# Tuning a minibinder against a Eubacteriaceae sigma factor

A helical tyrosine, with nonpolar and charged side chains for company, marks the binding site on this target, an RNA polymerase sigma factor from Eubacteriaceae. The structures and binding effects below were all predicted by computation, and none was measured.

Target (possibly a single domain): MDLEERIHSIQRGDISQFEWIVEEYKNKIFSLAYGYTKDSYLAQDLTQDIFVRLYKNINSFQGQSSFSTWLYRVAKNQCIDWTRRNKKRMENTFLEEGQWDFKDLDIGPEERAIRKEKNQLLYEALESLPEKYRTPLMLFHFQNLSYGEIAEVLDLPSKTVATHLYRGKKLLREKLISKGRGDMLWTALL

Starting binder: MLSRRERRRAVRIMRRFLADDPAADELTDDELEEELASGNSPATELALILVRVRRRIFGDDPDRQ

Computed backbone of the complex, before any changes:
Amino acid sequence: MDLEERIHSIQRGDISQFEWIVEEYKNKIFSLAYGYTKDSYLAQDLTQDIFVRLYKNINSFQGQSSFSTWLYRVAKNQCIDWTRRNKKRMENTFLEEGQWDFKDLDIGPEERAIRKEKNQLLYEALESLPEKYRTPLMLFHFQNLSYGEIAEVLDLPSKTVATHLYRGKKLLREKLISKGRGDMLWTALL
Amino acid sequence: MLSRRERRRAVRIMRRFLADDPAADELTDDELEEELASGNSPATELALILVRVRRRIFGDDPDRQ
Repeated sequence: MDLEERIHSIQRGDISQFEWIVEEYKNKIFSLAYGYTKDSYLAQDLTQDIFVRLYKNINSFQGQSSFSTWLYRVAKNQCIDWTRRNKKRMENTFLEEGQWDFKDLDIGPEERAIRKEKNQLLYEALESLPEKYRTPLMLFHFQNLSYGEIAEVLDLPSKTVATHLYRGKKLLREKLISKGRGDMLWTALL
Repeated sequence: MLSRRERRRAVRIMRRFLADDPAADELTDDELEEELASGNSPATELALILVRVRRRIFGDDPDRQ
């Protein structure tokens, strides 16, 4: 069963086909969410919220774009909304509630180890970039979207996407070189 | 078959699915766990999907029975 057939089945009420969507996109959505939350526990929670939103809104997908474009648009909007809500929350609510029990959020040892060693430098460098460069870079290199698909997701002209990717790669390279790891991670991004 | 942690996660997912419905704000965690056990609502089915996928990523929860 191809993706289009699965989407139509979900829209007709066969929720079991949504599990295939979750399996296909879970790592990609997590990587996007992590770019905004910068924390595994928060990224995992945001990832779950994104899939809830995707399921609730799947009937709004009308085939005017690819499903991936629509999916990443919904996901990106949720990440931005999360940032707005949790910036205020992190400034005021974490201090007041400061007692979130993150040990009930189940993070695997493999994911934790990857963050501590190789990916930490990459995500730190990405964090230092303005969002206008960070998000296109993540979509292009980690979610394998074309320039045209990124333009649709971000609601930007393709020329603007190309400029943002060019400038973003340059800034990312400079950040990685200044941390002494540039050749290895920069090559992996190519 | 869900662990205590998995049931709490499922209930959180169900609440987020239902967040746009003011009537659902009145449901207690116990009522949502009863709905989870029945397995018949879209909120329940989605929560189970997301818990199962998470279990496959991170392996079995030691509290599961």

The 65-residue binder met the target mainly through its first and fourth helices. Each mutant was built on, and compared with, the best design so far.

## 1. R16Q + I57M

Binder Arg16 formed salt bridges with target Asp45 and Asp49, while binder Ile57 rested on target Lys26. Once both mutations were introduced, the predicted interaction strengthened greatly, and both were carried forward.

The pose shifted. Gln16 hydrogen-bonded to the backbone of target Asp49 and packed against Val52, while Met57 extended across target Lys26, Asn27 and Phe30. The wider packing may have outweighed the lost salt bridges.

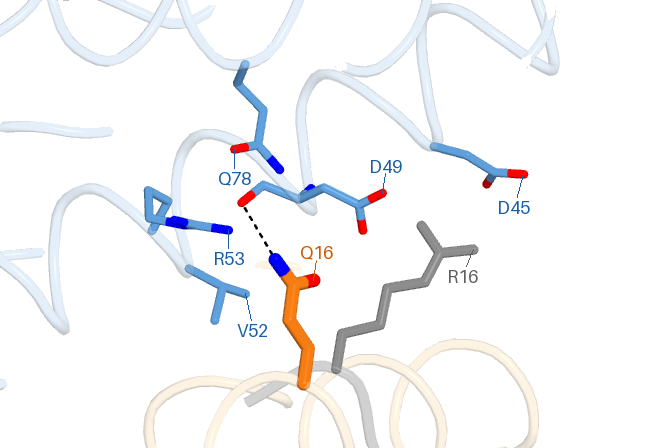
R16Q, with the old side chain in gray, the new one in orange, and target residues including Asp45, Asp49 and Val52 in blue. Dashes in these pictures mark polar contacts in a single prediction; the text goes by what most predictions agree on, which may be fewer bonds.

## 2. E45F + V53K

Binder Glu45 touched target Ile15, and binder Val53 sat against target Val22 and Lys26. When introduced, this pair severely impaired modelled binding.

Phe45 found no new partner. Lys53 bridged to target Glu19 and Glu23 but left Lys26, and binder Leu46 and Ile49 both lost target Ile15. The new charge pairs probably could not repay the disturbed nonpolar packing.

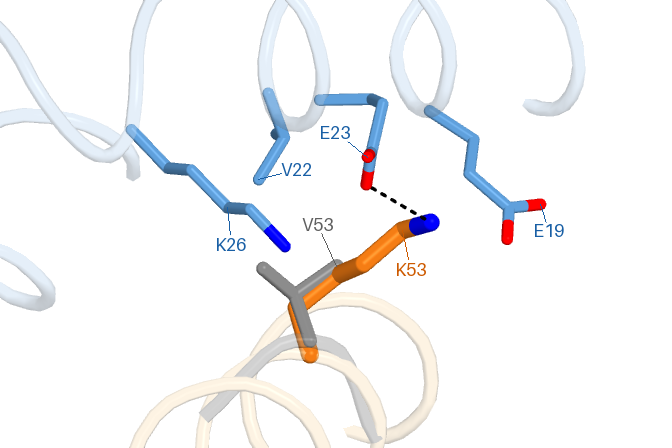
V53K beside target Glu19, Val22, Glu23 and Lys26.

## 3. Q16R + G59N

Binder Gln16 lay against target Asp49 and Val52, whereas Gly59, in a binder loop, had no lasting contact. With these mutations, predicted binding appeared diminished.

Arg16 recovered its original salt bridges but did not pack on target Val52, and binder Arg54 lost target Gln44 and Asp45. Since Asn59 also stayed clear of the target, the likely reading is that Gln16 had supplied part of the earlier gain.

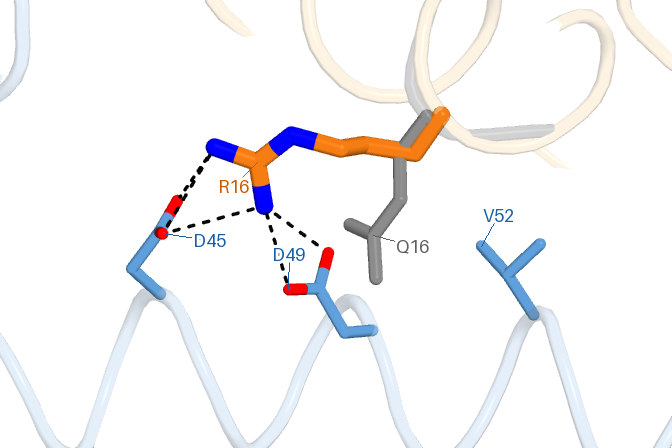
Q16R near target Asp45, Asp49 and Val52, with the old binder superimposed on the new pose.

## 4. I49E + M57Y

Binder Ile49 packed against target Ile15 and Glu19, and binder Met57 covered target Lys26, Asn27 and Phe30. Introduced into the best design so far, the mutations produced a large loss in computed binding.

No reliable pose emerged, so contacts could not explain it. A carboxylate beside target Glu19 might be repelled, though the bulky tyrosine could also have been responsible.

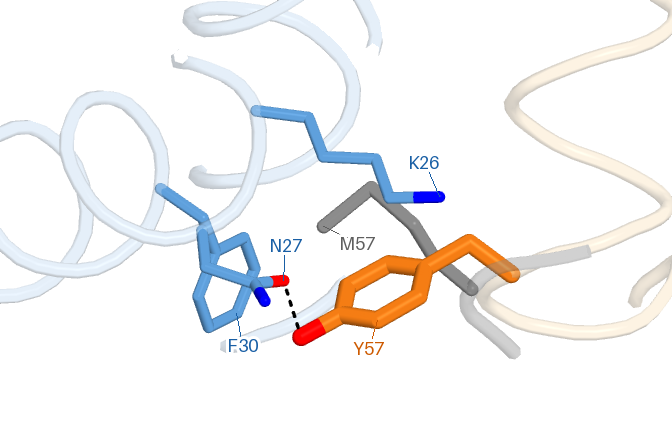
M57Y with target Lys26, Asn27 and Phe30.

## 5. R9I + I49N

Binder Arg9 only grazed target Gln48, while binder Ile49 leaned on target Ile15 and Glu19. The double change hurt predicted binding.

Ile9 remained peripheral. Asn49 kept target Glu19 but lost Ile15, and binder Arg56 lost its salt bridge to Glu19. Both polar replacements at binder position 49 had now appeared in weaker mutants, suggesting that it needed a nonpolar side chain.

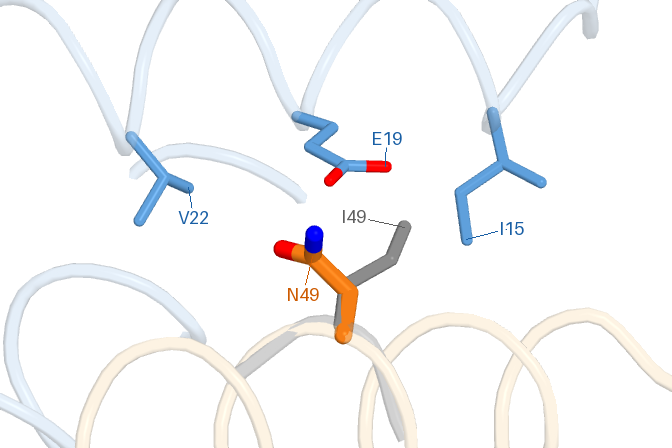
I49N near target Ile15, Glu19 and Val22.

## 6. A19E + L50W

Binder Ala19 hardly reached target Lys56, and binder Leu50 nestled against target Val22 and Phe51. In this mutant, the binder's modelled hold was much weaker.

Glu19 of the binder paired with target Lys56, and Trp50 added contacts with target Thr47 and Gln48. However, binder Arg54 lost target Gln44, Asp45 and Gln48. The large indole plausibly crowded out that polar network.

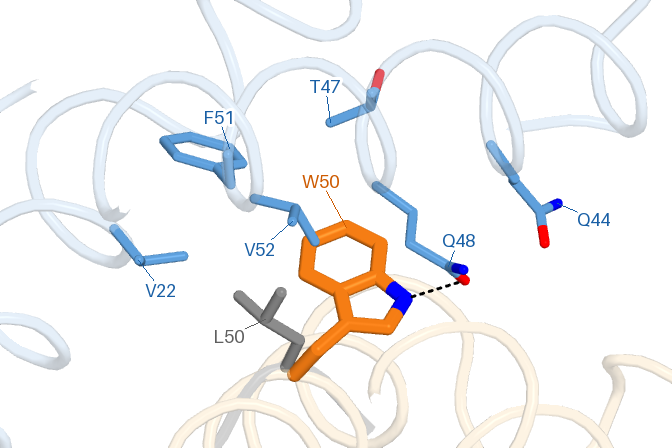
L50W among target Val22, Gln44, Thr47, Gln48 and Phe51.

## 7. Q16H + V53K

Binder Gln16 contacted target Asp49, Val52 and Lys56, and binder Val53 contacted target Val22 and Lys26. With both replaced, the predicted interaction weakened sharply.

The pose moved, and His16 kept target Asp49 and Val52 but not the backbone hydrogen bond with Lys56. Lys53 again bridged to target Glu19 and Glu23, while binder Arg56 lost Glu23. A second large loss cast suspicion on the lysine, although it was never tried alone.

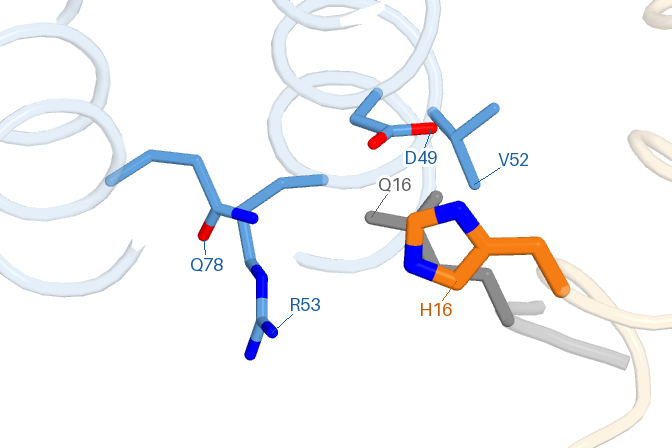
Q16H near target Asp49, Val52 and Arg53.

## 8. F17H + A19M

Binder Phe17 packed on target Tyr55 and made a backbone hydrogen bond with Lys56, which binder Ala19 merely brushed. These mutations impaired computed binding.

His17 still met target Tyr55, but the hydrogen bond disappeared, and Met19 added little. The smaller, more polar ring may have been a poorer partner for the tyrosine.

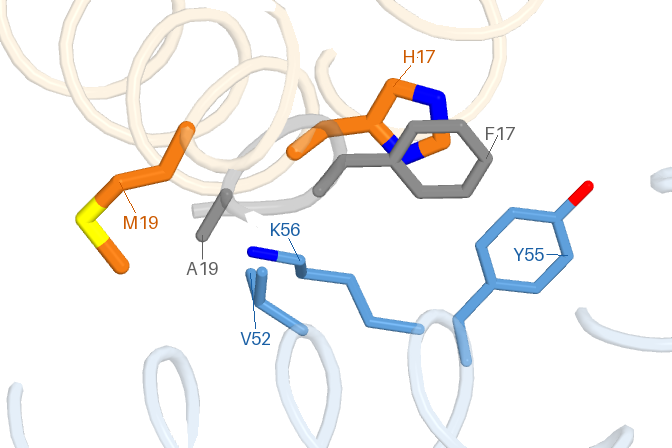
F17H + A19M beside target Val52, Tyr55 and Lys56.

## 9. F17Y + D60A

Binder Phe17 engaged target Tyr55 and Lys56, while binder Asp60 had no consistent partner. In the presence of this pair, predicted binding appeared essentially unaffected, and neither mutation was kept.

Tyr17 preserved both interactions and also packed against target Lys56, while Ala60 stayed off the interface. Either six-membered aromatic ring seemed to serve.

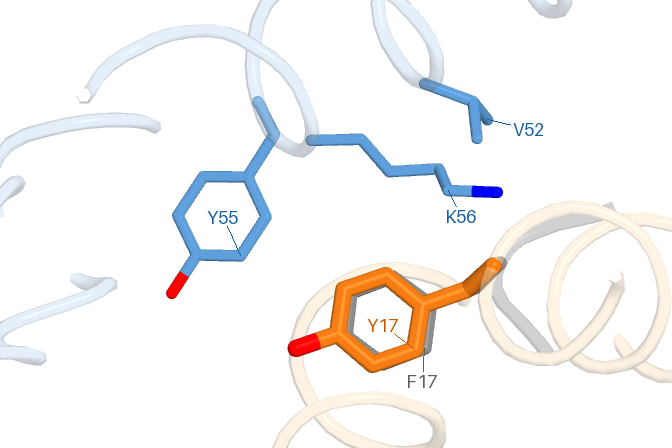
F17Y with target Val52, Tyr55 and Lys56.

## 10. V53A + F58L

Binder Val53 rested on target Val22 and Lys26, and binder Phe58 on target Phe30 and Gln44. Shrinking both produced little net change in modelled binding, so the best design so far stood.

Ala53 and Leu58 only skimmed the target, while binder Ile49 picked up target Val22. That may have compensated, or the original contacts may have contributed little.

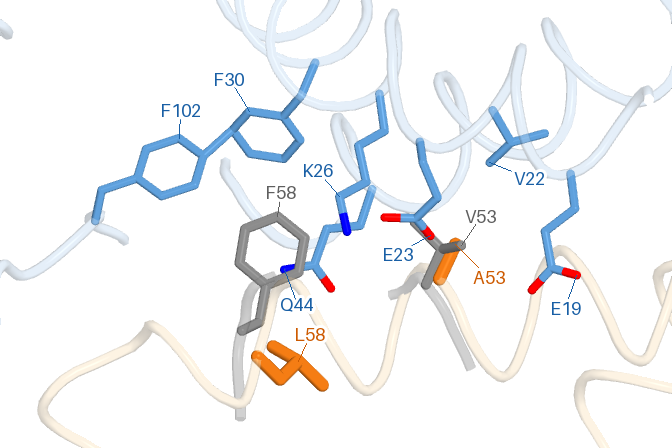
V53A + F58L near target Val22, Lys26, Phe30 and Gln44.

## 11. Q16N + V53Y

Binder Gln16 bonded to the backbone of target Asp49 and packed against that residue and Val52. Binder Val53 lay on target Val22 and Lys26. The combined change hurt predicted binding.

Asn16 still hydrogen-bonded to target Asp49 but no longer packed against it. Tyr53 reached as far as target Thr47, and binder Arg56 lost target Glu19. Either the shorter amide or the bulkier ring could have spoiled the fit.

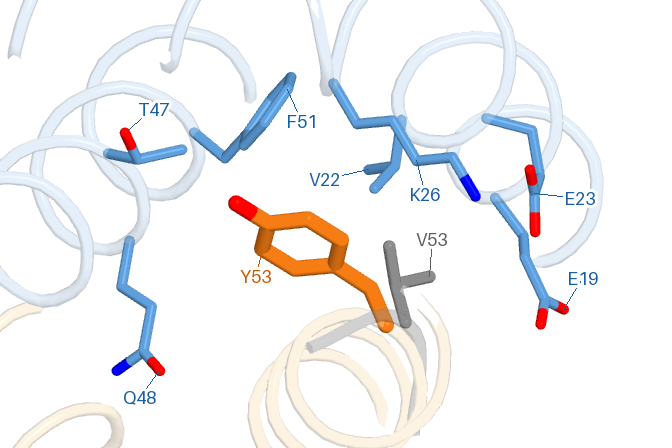
V53Y among target Glu19, Val22, Lys26 and Thr47.

## 12. L46M + V53L

Binder Leu46 touched target Ile15, Phe18, Val52 and Tyr55, while binder Val53 touched target Val22 and Lys26. In this mutant, the computed hold was about the same, and it was not carried forward.

Met46 retained its predecessor's partners except target Val52, and Leu53 matched the valine's. Both swaps conserved nonpolar character, which probably made them easy to accommodate.

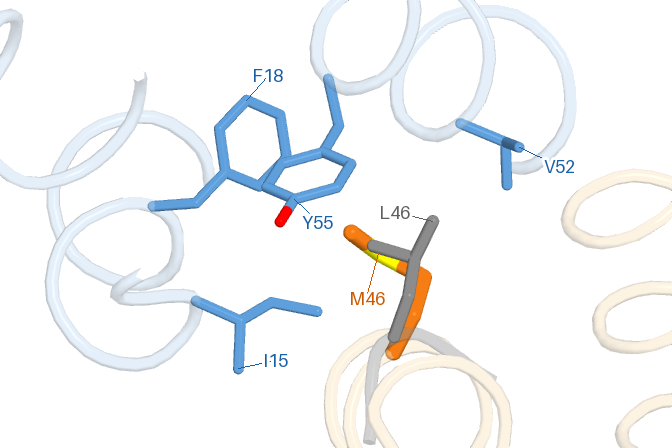
L46M against target Ile15, Phe18, Val52 and Tyr55.

## 13. R56H + F58D

Binder Arg56 formed salt bridges with target Glu19 and Glu23, despite the like charge of Lys26 nearby. Binder Phe58 lay against target Phe30 and Gln44. Once the mutations were introduced, the predicted interaction weakened drastically.

His56 made neither salt bridge, and Asp58 hydrogen-bonded to target Gln44 but abandoned Phe30. Leu58 had also lost Phe30 without evident cost, so the missing arginine or the added negative charge seemed the likelier cause.

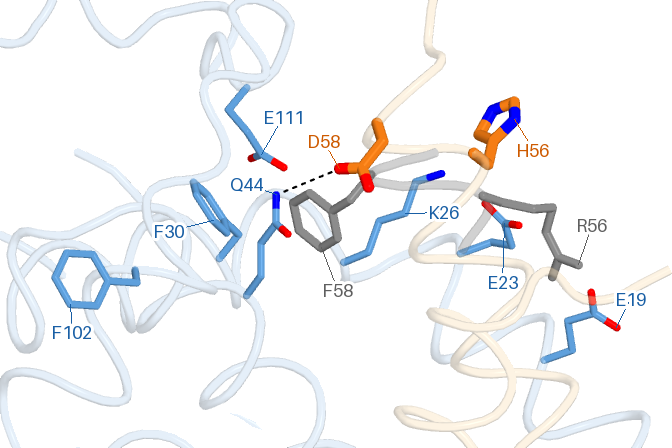
R56H + F58D near target Glu19, Glu23, Lys26, Phe30 and Gln44.

## 14. R9Q + L46M

Binder Arg9 made glancing contact with target Gln48, and binder Leu46 packed on target Ile15, Phe18, Val52 and Tyr55. Together, the mutations improved modelled binding, giving a new best design so far.

Gln9 stayed marginal, and Met46 packed as in mutant 12. Binder Arg12 gained a hydrogen bond to the backbone of target Asp45 and a salt bridge with Asp49. Removing the neighbouring positive charge may have helped Arg12 settle, but the Asp49 bridge had also appeared in unimproved mutants, and neither mutation was isolated.

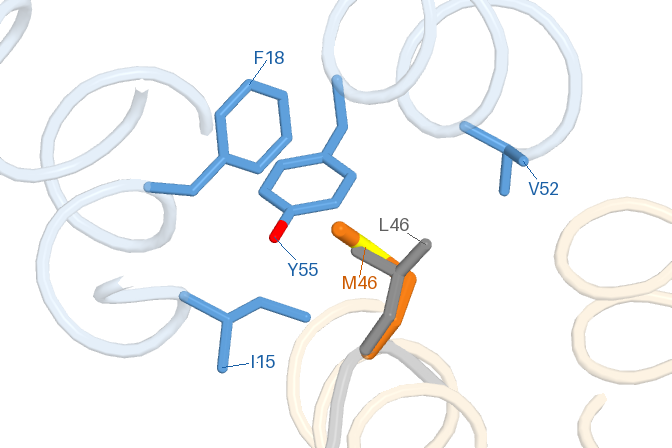
L46M with target Ile15, Phe18, Val52 and Tyr55.

## 15. Q9S + A19Q

Binder Gln9 and Ala19 sat at the fringe, scarcely touching target Gln48 and Lys56 respectively. With these mutations, predicted binding appeared about the same, and neither was retained.

Ser9 and Gln19 were just as marginal, which probably explained the flat result.

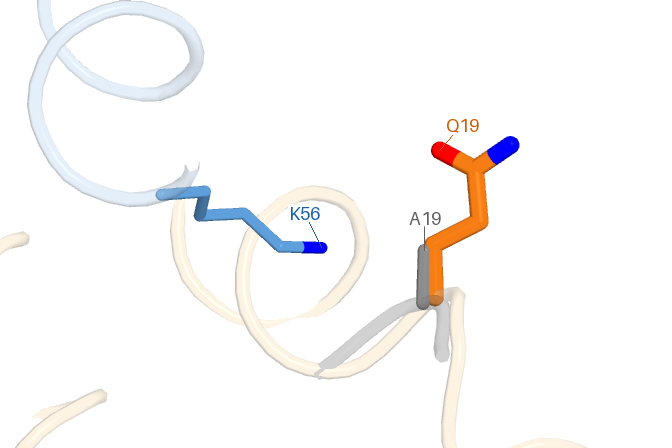
A19Q beside target Lys56.

## What the target wanted

Mutant 14 was the overall best, carrying R9Q + R16Q + L46M + I57M. It had a confidently modelled interface and was predicted to bind far better than the starting design.

Final binder: MLSRRERRQAVRIMRQFLADDPAADELTDDELEEELASGNSPATEMALILVRVRRRMFGDDPDRQ

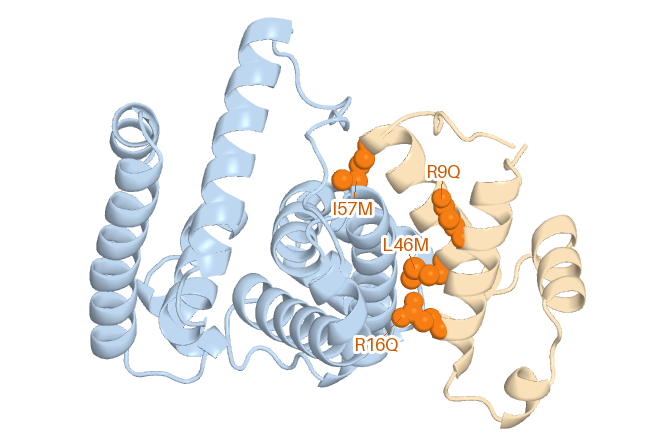
The final complex, with the target in pale blue, the binder in pale orange and the side chains that differ from the start as orange spheres.

Mutations always came in pairs, so single-position preferences remained inferences. The predictions favored nonpolar coverage of target Ile15, Phe18, Val22, Phe51 and Tyr55. On the binder, that meant Phe or Tyr at 17, Met or Leu at 46, Ile at 49 and Leu at 50. Ala, Val or Leu suited position 53, and the favored designs had Met57 stretched along target Lys26 and Asn27.

Around that core, the predictions favored binder Gln16 against target Asp49 and Val52, Arg12 and Arg54 facing target Asp45 and Gln48, and Arg56 bridging target Glu19 and Glu23. They argued against polar residues at binder position 49, Trp at 50, Lys or Tyr at 53, His at 17, and the pairing of His56 with Asp58. Extra salt bridges did not rescue predicted binding when existing packing or polar networks were disrupted.